# Substitutions in an antibody against IspD

The target was 2-C-methyl-D-erythritol 4-phosphate cytidylyltransferase (IspD) from *Wigglesworthia glossinidia brevipalpis*.

Target sequence: MINHPEIIVIFPAAGIGKRMGYKYPKQYIKIKNKTILEHSISLFIDKIYVKKILIAINKKDYWFNKLSILKNKKINIVIGGKSRTESVISALKFVSKVDWVLVHDAVRPCLHKNDLNKLLKVINISPFGAILAAPIYDTVKKSYGNFISHTIKRNKLWRALTPQLFNLKILINCLKIITSKGEIITDESSALEKCGYKLNLVHGRSDNIKITYPEDLNFANFFINNIKE

Starting antibody Fv, with heavy (HC) and light (LC) chains each numbered sequentially: VH: QVQLVQSGAEVKKPGSSVKVSCKASGGTFSDYAMHWVRQAPGQGLEWIGYIIPIFDTAEYNQKFKDKATITADESTNTAYMELSSLRSEDTAVYYCARDEYDSSGYEFDYWGQGTLVTVSS VL: DIQMTQSPSTLSASVGDRVTITCSASSSISDMHWYQQKPGKAPKLLIYAASSLESGVPARFSGSGSGTEFTLTISSLQPDDFATYYCQQYNSYPYTFGQGTKVEVK

Co-folded model of the target and the binder:
């Protein structure tokens, strides 16, 4: 029997990324001869404790089968759903024989090893899980329409990052409850919050960016170089 | 490039214990498995077990479960193996080796220089 | 436990000879490697995944086989190749090595 944790990593990658202005999904844009998706996966693939990597793709995804990473034994494809939540649920159907899952954005190619390691150490102290997060530095405004409503006090506010680490059984149960109520969530950690579970907040680096706009490609190109240092 | 440097040779009496160290440099330590392998004089290689430092959890070949204790210290990038209740049959060279995954599976791509442990009265 | 059995145990050869070493597994495996070891030195990875050459290893070395039967071949033996060779399965715990094949000067 293996005594260390075994982990399955889920990448929801069924989105199209219309804000980037490209004719194909943004996770397939290349930086340094690898797609953003491949960069986002690369940190996990050589870890002995990563049993399997599940990538939830759009059913009309014509680009994934061209990637050399598909040859890797750890990589498995599932068909995602109409939402991030449905895509994660679809992947969870193929998860077994592990106590822990990681969920990571397909378009966060700049994750550092030290941040991942800090997150995974939560397994030793929490039965529930944790997320990477970074402080908010800019003033936060709430809007109504095109007008400023008011300033939100930013101390104790954090940007939620990924990976997010979850107890498998708890995540499945919380997602089931949230979807039965018809609630919409933006990340998996909020499902556990709404079910009353206390998740750890792990301070991650601000350069763990999610590629959202065209200018983020330049930042990602620079940050990817610094990871290899 | 990764380099593994082990502690020096030891001469021990039967019934005693020994702790062999393996210090890693030139790469990451905490998230790769560090394995221990022994080779008795004139004999082949025998796998003992491994540790993944971030989990502080060791896995053992059943043969060595009550003989070896594998630990790691992330602050010094050093793995340790302690052998207890030494017998003359434990005389061997003990190697540390790092496990690295590629597209074809896991293999031992970096080895320490070996530590000779001699058990004699 | 998966047993790995090498043949022959010792092989006498001359420079220029074609050398063949076999390794049998007690059950079917997909993760097996070949190592070279010289006296007083740690083993060195030579071939991984049965047939893939490790970086820096001369092209005269090749590996083949699948399932339970595997072969290491040296196409033209060089002076640097006199050493002991081990096969190893990395398919399941405990990881096991063959007993070794010593290639020595004829």

All complexes were modelled, so the structures and binding outcomes are predictions rather than measurements.

## HC A33W, Y50G and D56G

The first mutant combined HC A33W in CDR-H1 with Y50G and D56G in CDR-H2, and by the model it was just as unlikely to bind as the start. Neither antibody could be placed reliably on the target, leaving no contacts to interpret. The starting design was kept.

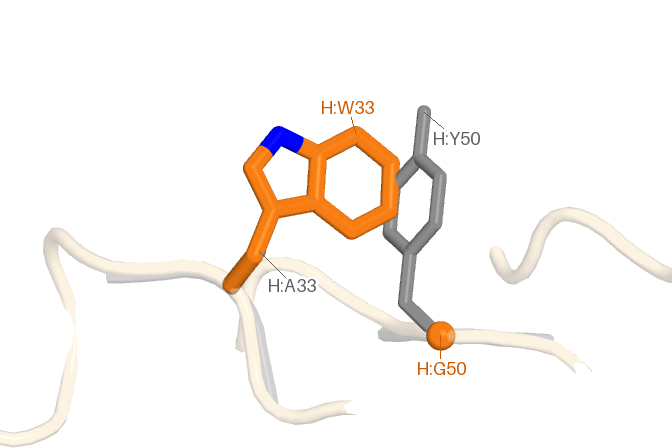
HC Y50G and A33W, with the old binder overlaid on the new pose, old side chains gray, new ones orange and no target residue (blue elsewhere) near enough to draw. The close-ups each come from a single predicted structure, whose polar contacts are dashed; the description keeps to bonds found in a majority of the models.

## HC F55W and D56G

Pairing HC F55W with D56G in CDR-H2 left the predicted chance of binding equally poor. A larger aromatic ring beside a flexible glycine produced no dependable binding position, and both were dropped.

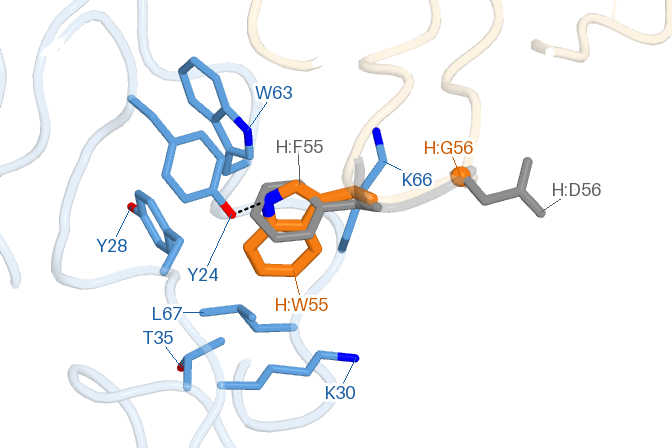
HC F55W and D56G, with the old binder overlaid on the new pose, and target Y24, Y28, K30, T35, W63, K66 and L67.

## HC D56G, D99Y and E107D

HC D56G, joined by D99Y and E107D in CDR-H3, made binding no more likely in the model. Despite the loss of two negative charges, the placement remained uncertain, so the start stayed the best design so far.

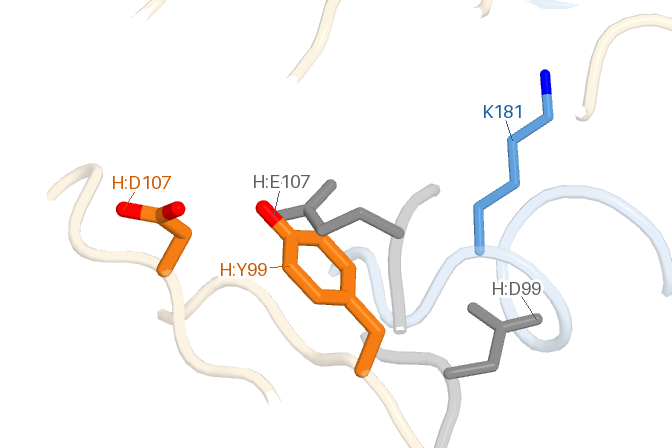
HC D99Y and E107D near target K181, with the old binder overlaid on the new pose.

## HC I54L, T57I and S103G

With HC I54L and T57I in CDR-H2 and S103G in CDR-H3, the model found the antibody far more likely to bind. A defined complex emerged. HC L54 nestled against target Y49, N117, L120 and K121, while HC I57 lay against target N3 and H4. HC G103 made a backbone-to-backbone hydrogen bond with target K73.

Leucine branches farther from the backbone than isoleucine and may have fitted this partly hydrophobic patch better. Isoleucine offers more nonpolar surface than threonine, and glycine lets a loop bend more freely. No substitution could be credited alone, and all three were carried forward.

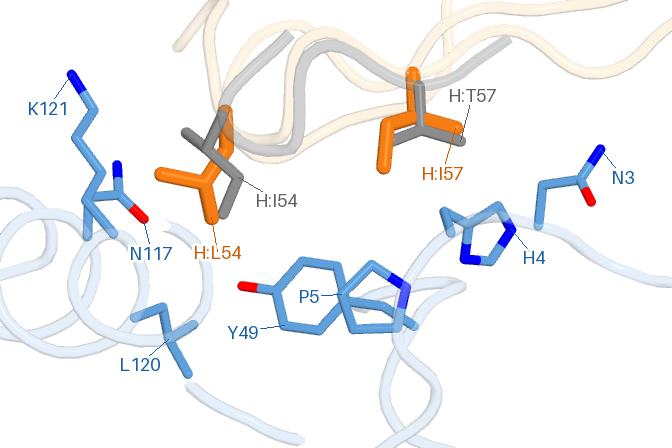
HC I54L and T57I with target N3, H4, P5, Y49, N117, L120 and K121.

## HC D99Q and G105E

The CDR-H3 substitutions HC D99Q and G105E made predicted binding far less likely. Previously, HC D99 had only grazed target I48, and HC G105 had no lasting contact. Now the whole placement became unreliable. Such sparse contacts did not explain the loss, and the mutant was discarded.

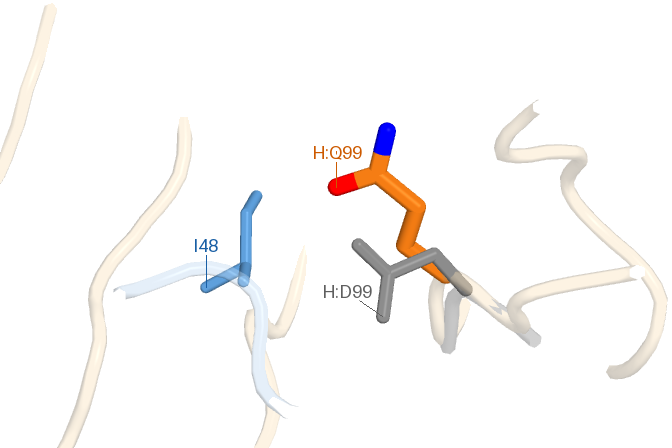
HC D99Q with target I48.

## HC E100S

HC E100S, in CDR-H3, left the modelled likelihood of binding about where it was. Neither glutamate nor serine engaged the target consistently, suggesting that this charge mattered little. The substitution was not kept.

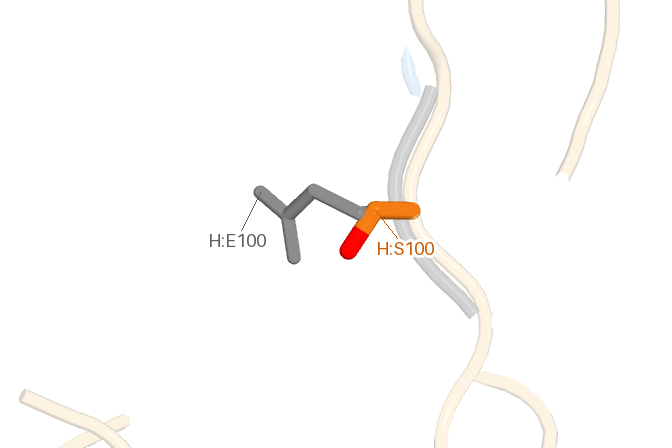
HC E100S, with no target residue near enough to draw.

## HC Y32Q, L54E and I57Y

A mutant carrying HC Y32Q in CDR-H1 with L54E and I57Y in CDR-H2 was far less likely to bind, by the model. HC Y32 had rested against and hydrogen-bonded to target D46, HC L54 had covered the patch around target Y49 and L120, and HC I57 had met target N3 and H4. Afterwards, no trustworthy complex remained.

Burying a glutamate against nonpolar side chains is costly, but losing the ring at HC 32 or adding bulk at HC 57 could also have been responsible. All three were dropped.

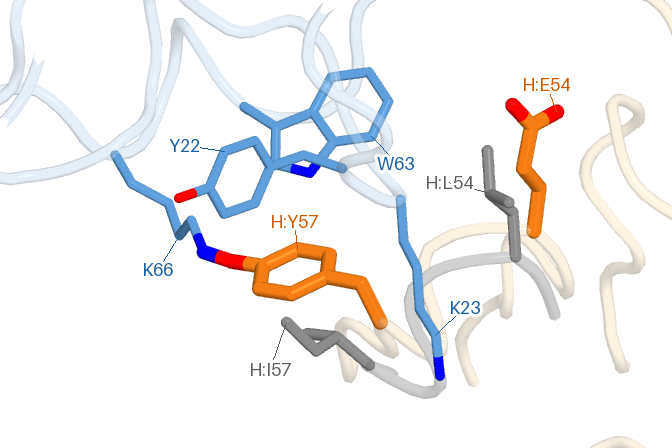
HC L54E and I57Y, with the old binder overlaid on the new pose, and target Y22, K23, W63 and K66.

## HC G105E and E107L

The model judged HC G105E with E107L, both in CDR-H3, far less likely to bind than the best design so far. Neither position had held a steady contact. In the mutant, HC E105 merely brushed target K73, and HC L107 found no partner.

Elsewhere, HC G103 gained a backbone hydrogen bond to target N72, and HC Y106 gained packing and a hydrogen bond with target D46. However, HC T28 lost its hold on target K113, and HC Y32 stopped packing against target D46. CDR-H3 may have shifted at the expense of CDR-H1. The pair was rejected.

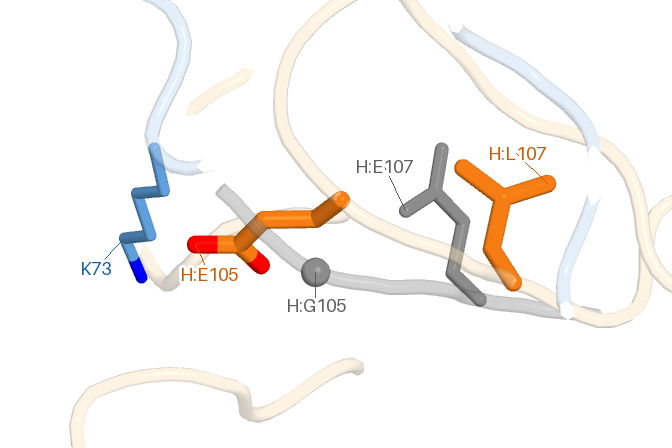
HC G105E and E107L with target K73.

## HC D56G, D102R and E107L

Combining HC D56G in CDR-H2 with D102R and E107L in CDR-H3 made binding slightly more likely in the model. None of these positions touched the target consistently before or after, so contacts did not explain the gain. Replacing three acidic residues may have eased repulsion within the antibody's loops. This became the best design so far.

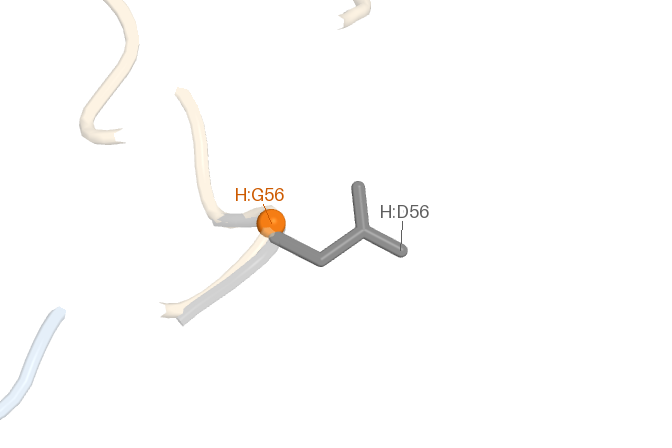
HC D56G, with no target residue near enough to draw.

## LC S30D

LC S30D, in CDR-L1, made little difference to the predicted chance of binding. Serine had skimmed target K73, whereas aspartate formed a salt bridge with it. HC Y50 gained packing against target I48, but HC Y106 lost its packing against target K74, as did LC Y90 against target I48. These changes may have cancelled out, and the serine stayed.

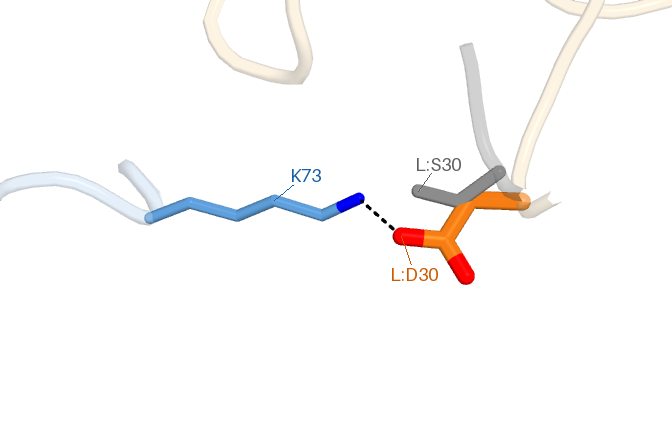
LC S30D with target K73.

## HC G105E and LC D31N

HC G105E, paired with LC D31N in CDR-L1, gave a mutant that was more likely to bind, by the model. Where glycine had lacked a partner, HC E105 formed a salt bridge with target K73, and HC S104 gained a hydrogen bond to that lysine's backbone. LC N31 only grazed target K73, like the aspartate before it.

HC G105E had earlier appeared in two large losses. This time HC D56, HC D102 and LC D31 had all been replaced, so less acidic surroundings may have let the glutamate settle beside the lysine, though no mutant isolated that effect. Both substitutions were carried forward.

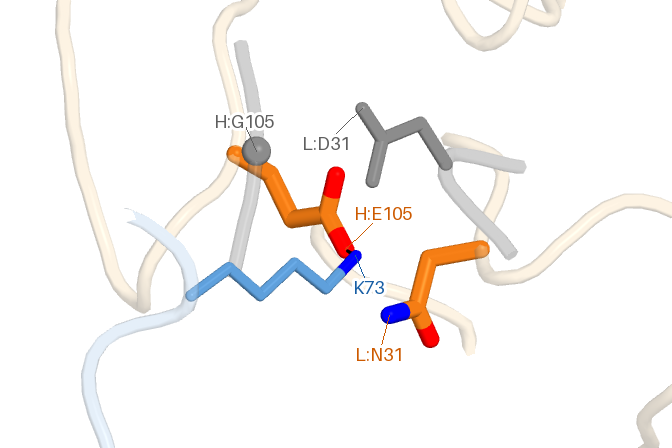
HC G105E and LC D31N with target K73.

## HC E59N

After HC E59N in CDR-H2, modelled binding was about as likely as before. Glutamate had lain along target I2, N3 and H4, hydrogen-bonding to the latter two. The shorter asparagine kept target I2 and N3 but lost H4.

The backbone of HC A58 gained a hydrogen bond to target N3, perhaps compensating, while packing disappeared between HC F55 and target L120 and between HC Y106 and target D46. The glutamate was retained.

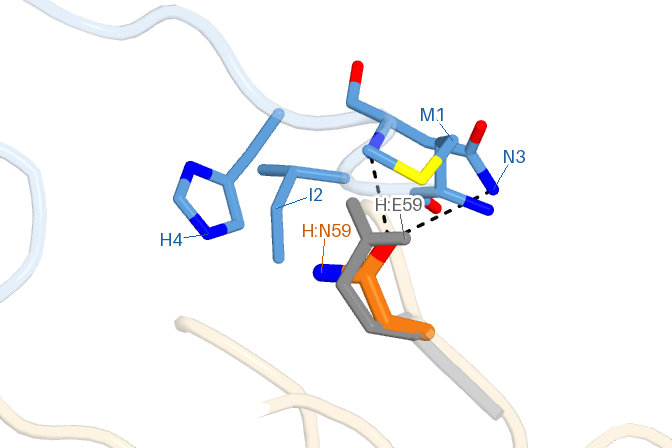
HC E59N with target M1, I2, N3 and H4.

## HC A33L

On its own, HC A33L in CDR-H1 made the antibody far less likely to bind in the model. Leucine touched target I48 as alanine had, but HC Y32 lost its packing against target D46, and HC I52 came away from target I48 and Y49. The larger side chain probably wedged a snug interface apart, and it was discarded.

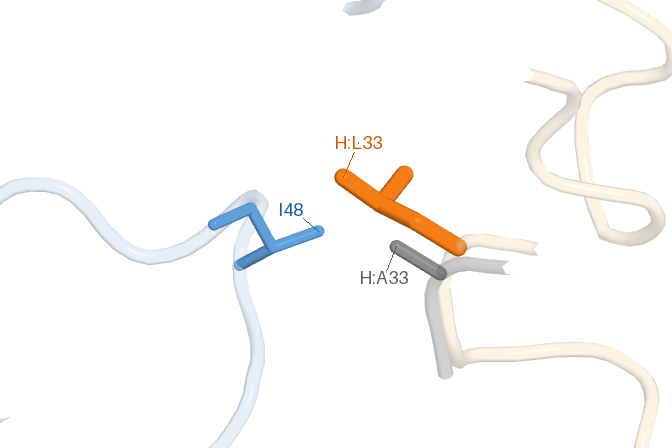
HC A33L with target I48.

## HC D99Q, HC E100S and LC Y90H

HC D99Q and E100S in CDR-H3, together with LC Y90H in CDR-L3, left the predicted likelihood of binding essentially unchanged. HC 99 still only brushed target I48, and the other two positions remained without steady partners. HC Y50 gained packing against target I48, while HC Y106 lost its hydrogen bond to that residue's backbone and its packing against target D46. HC D99Q was thus tolerated in this setting, but none of the three was adopted.

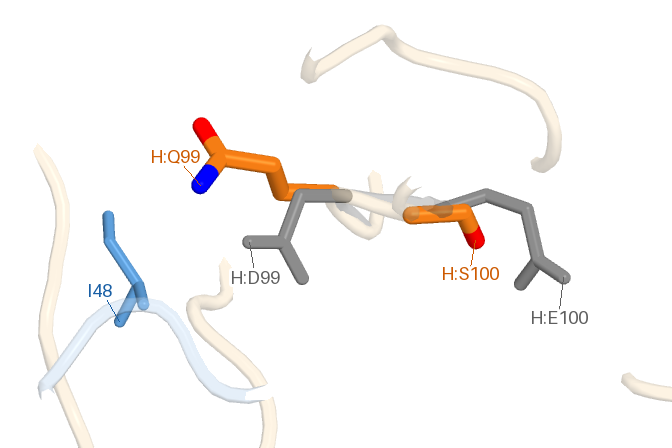
HC D99Q and E100S with target I48.

## The final design and what the target wants

The overall best came from the HC G105E and LC D31N mutant, which also carried HC I54L, D56G, T57I, D102R, S103G and E107L. By the model, it was far more likely to bind than the start, with a confidently placed interface.

Final sequence: VH: QVQLVQSGAEVKKPGSSVKVSCKASGGTFSDYAMHWVRQAPGQGLEWIGYIIPLFGIAEYNQKFKDKATITADESTNTAYMELSSLRSEDTAVYYCARDEYRGSEYLFDYWGQGTLVTVSS VL: DIQMTQSPSTLSASVGDRVTITCSASSSISNMHWYQQKPGKAPKLLIYAASSLESGVPARFSGSGSGTEFTLTISSLQPDDFATYYCQQYNSYPYTFGQGTKVEVK

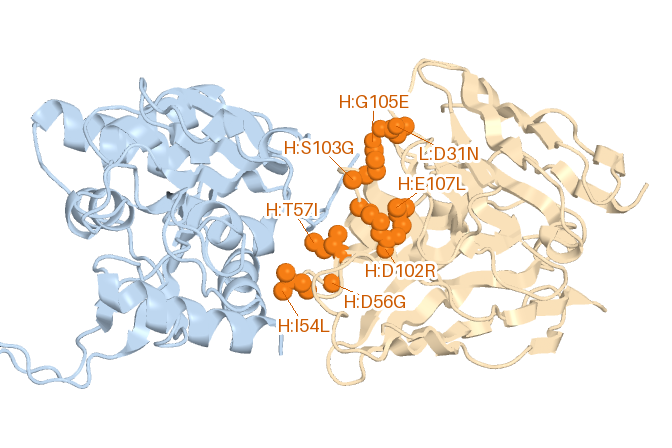
The final complex, with the target pale blue, the binder pale orange and side chains that differ from the start as orange spheres.

The predictions favor a heavy-chain interface with a hydrophobic center. A small HC A33 sat against target I48, while nonpolar HC I52, L54 and F55 together covered target I48, Y49 and L120. Tyrosines supplied both packing and hydrogen bonds: HC Y32 at target D46, HC Y50 at target H4, and HC Y101 and Y106 around target D46 and K74. HC I57 and a polar HC 59, either glutamate or asparagine, held the target's N-terminus.

Around that center, the predictions favor acidic partners for lysines: HC D31 for target K47 and K113, framework HC E74 for target K121, and HC E105, supported by HC S104, for target K73. An extra salt bridge from LC 30 brought no clear gain. The modelled outcomes argue against bulk at HC 33 and, less certainly because the substitutions came together, against charge at HC 54, losing the HC Y32 ring, or introducing HC E105 among loops already rich in acidic residues.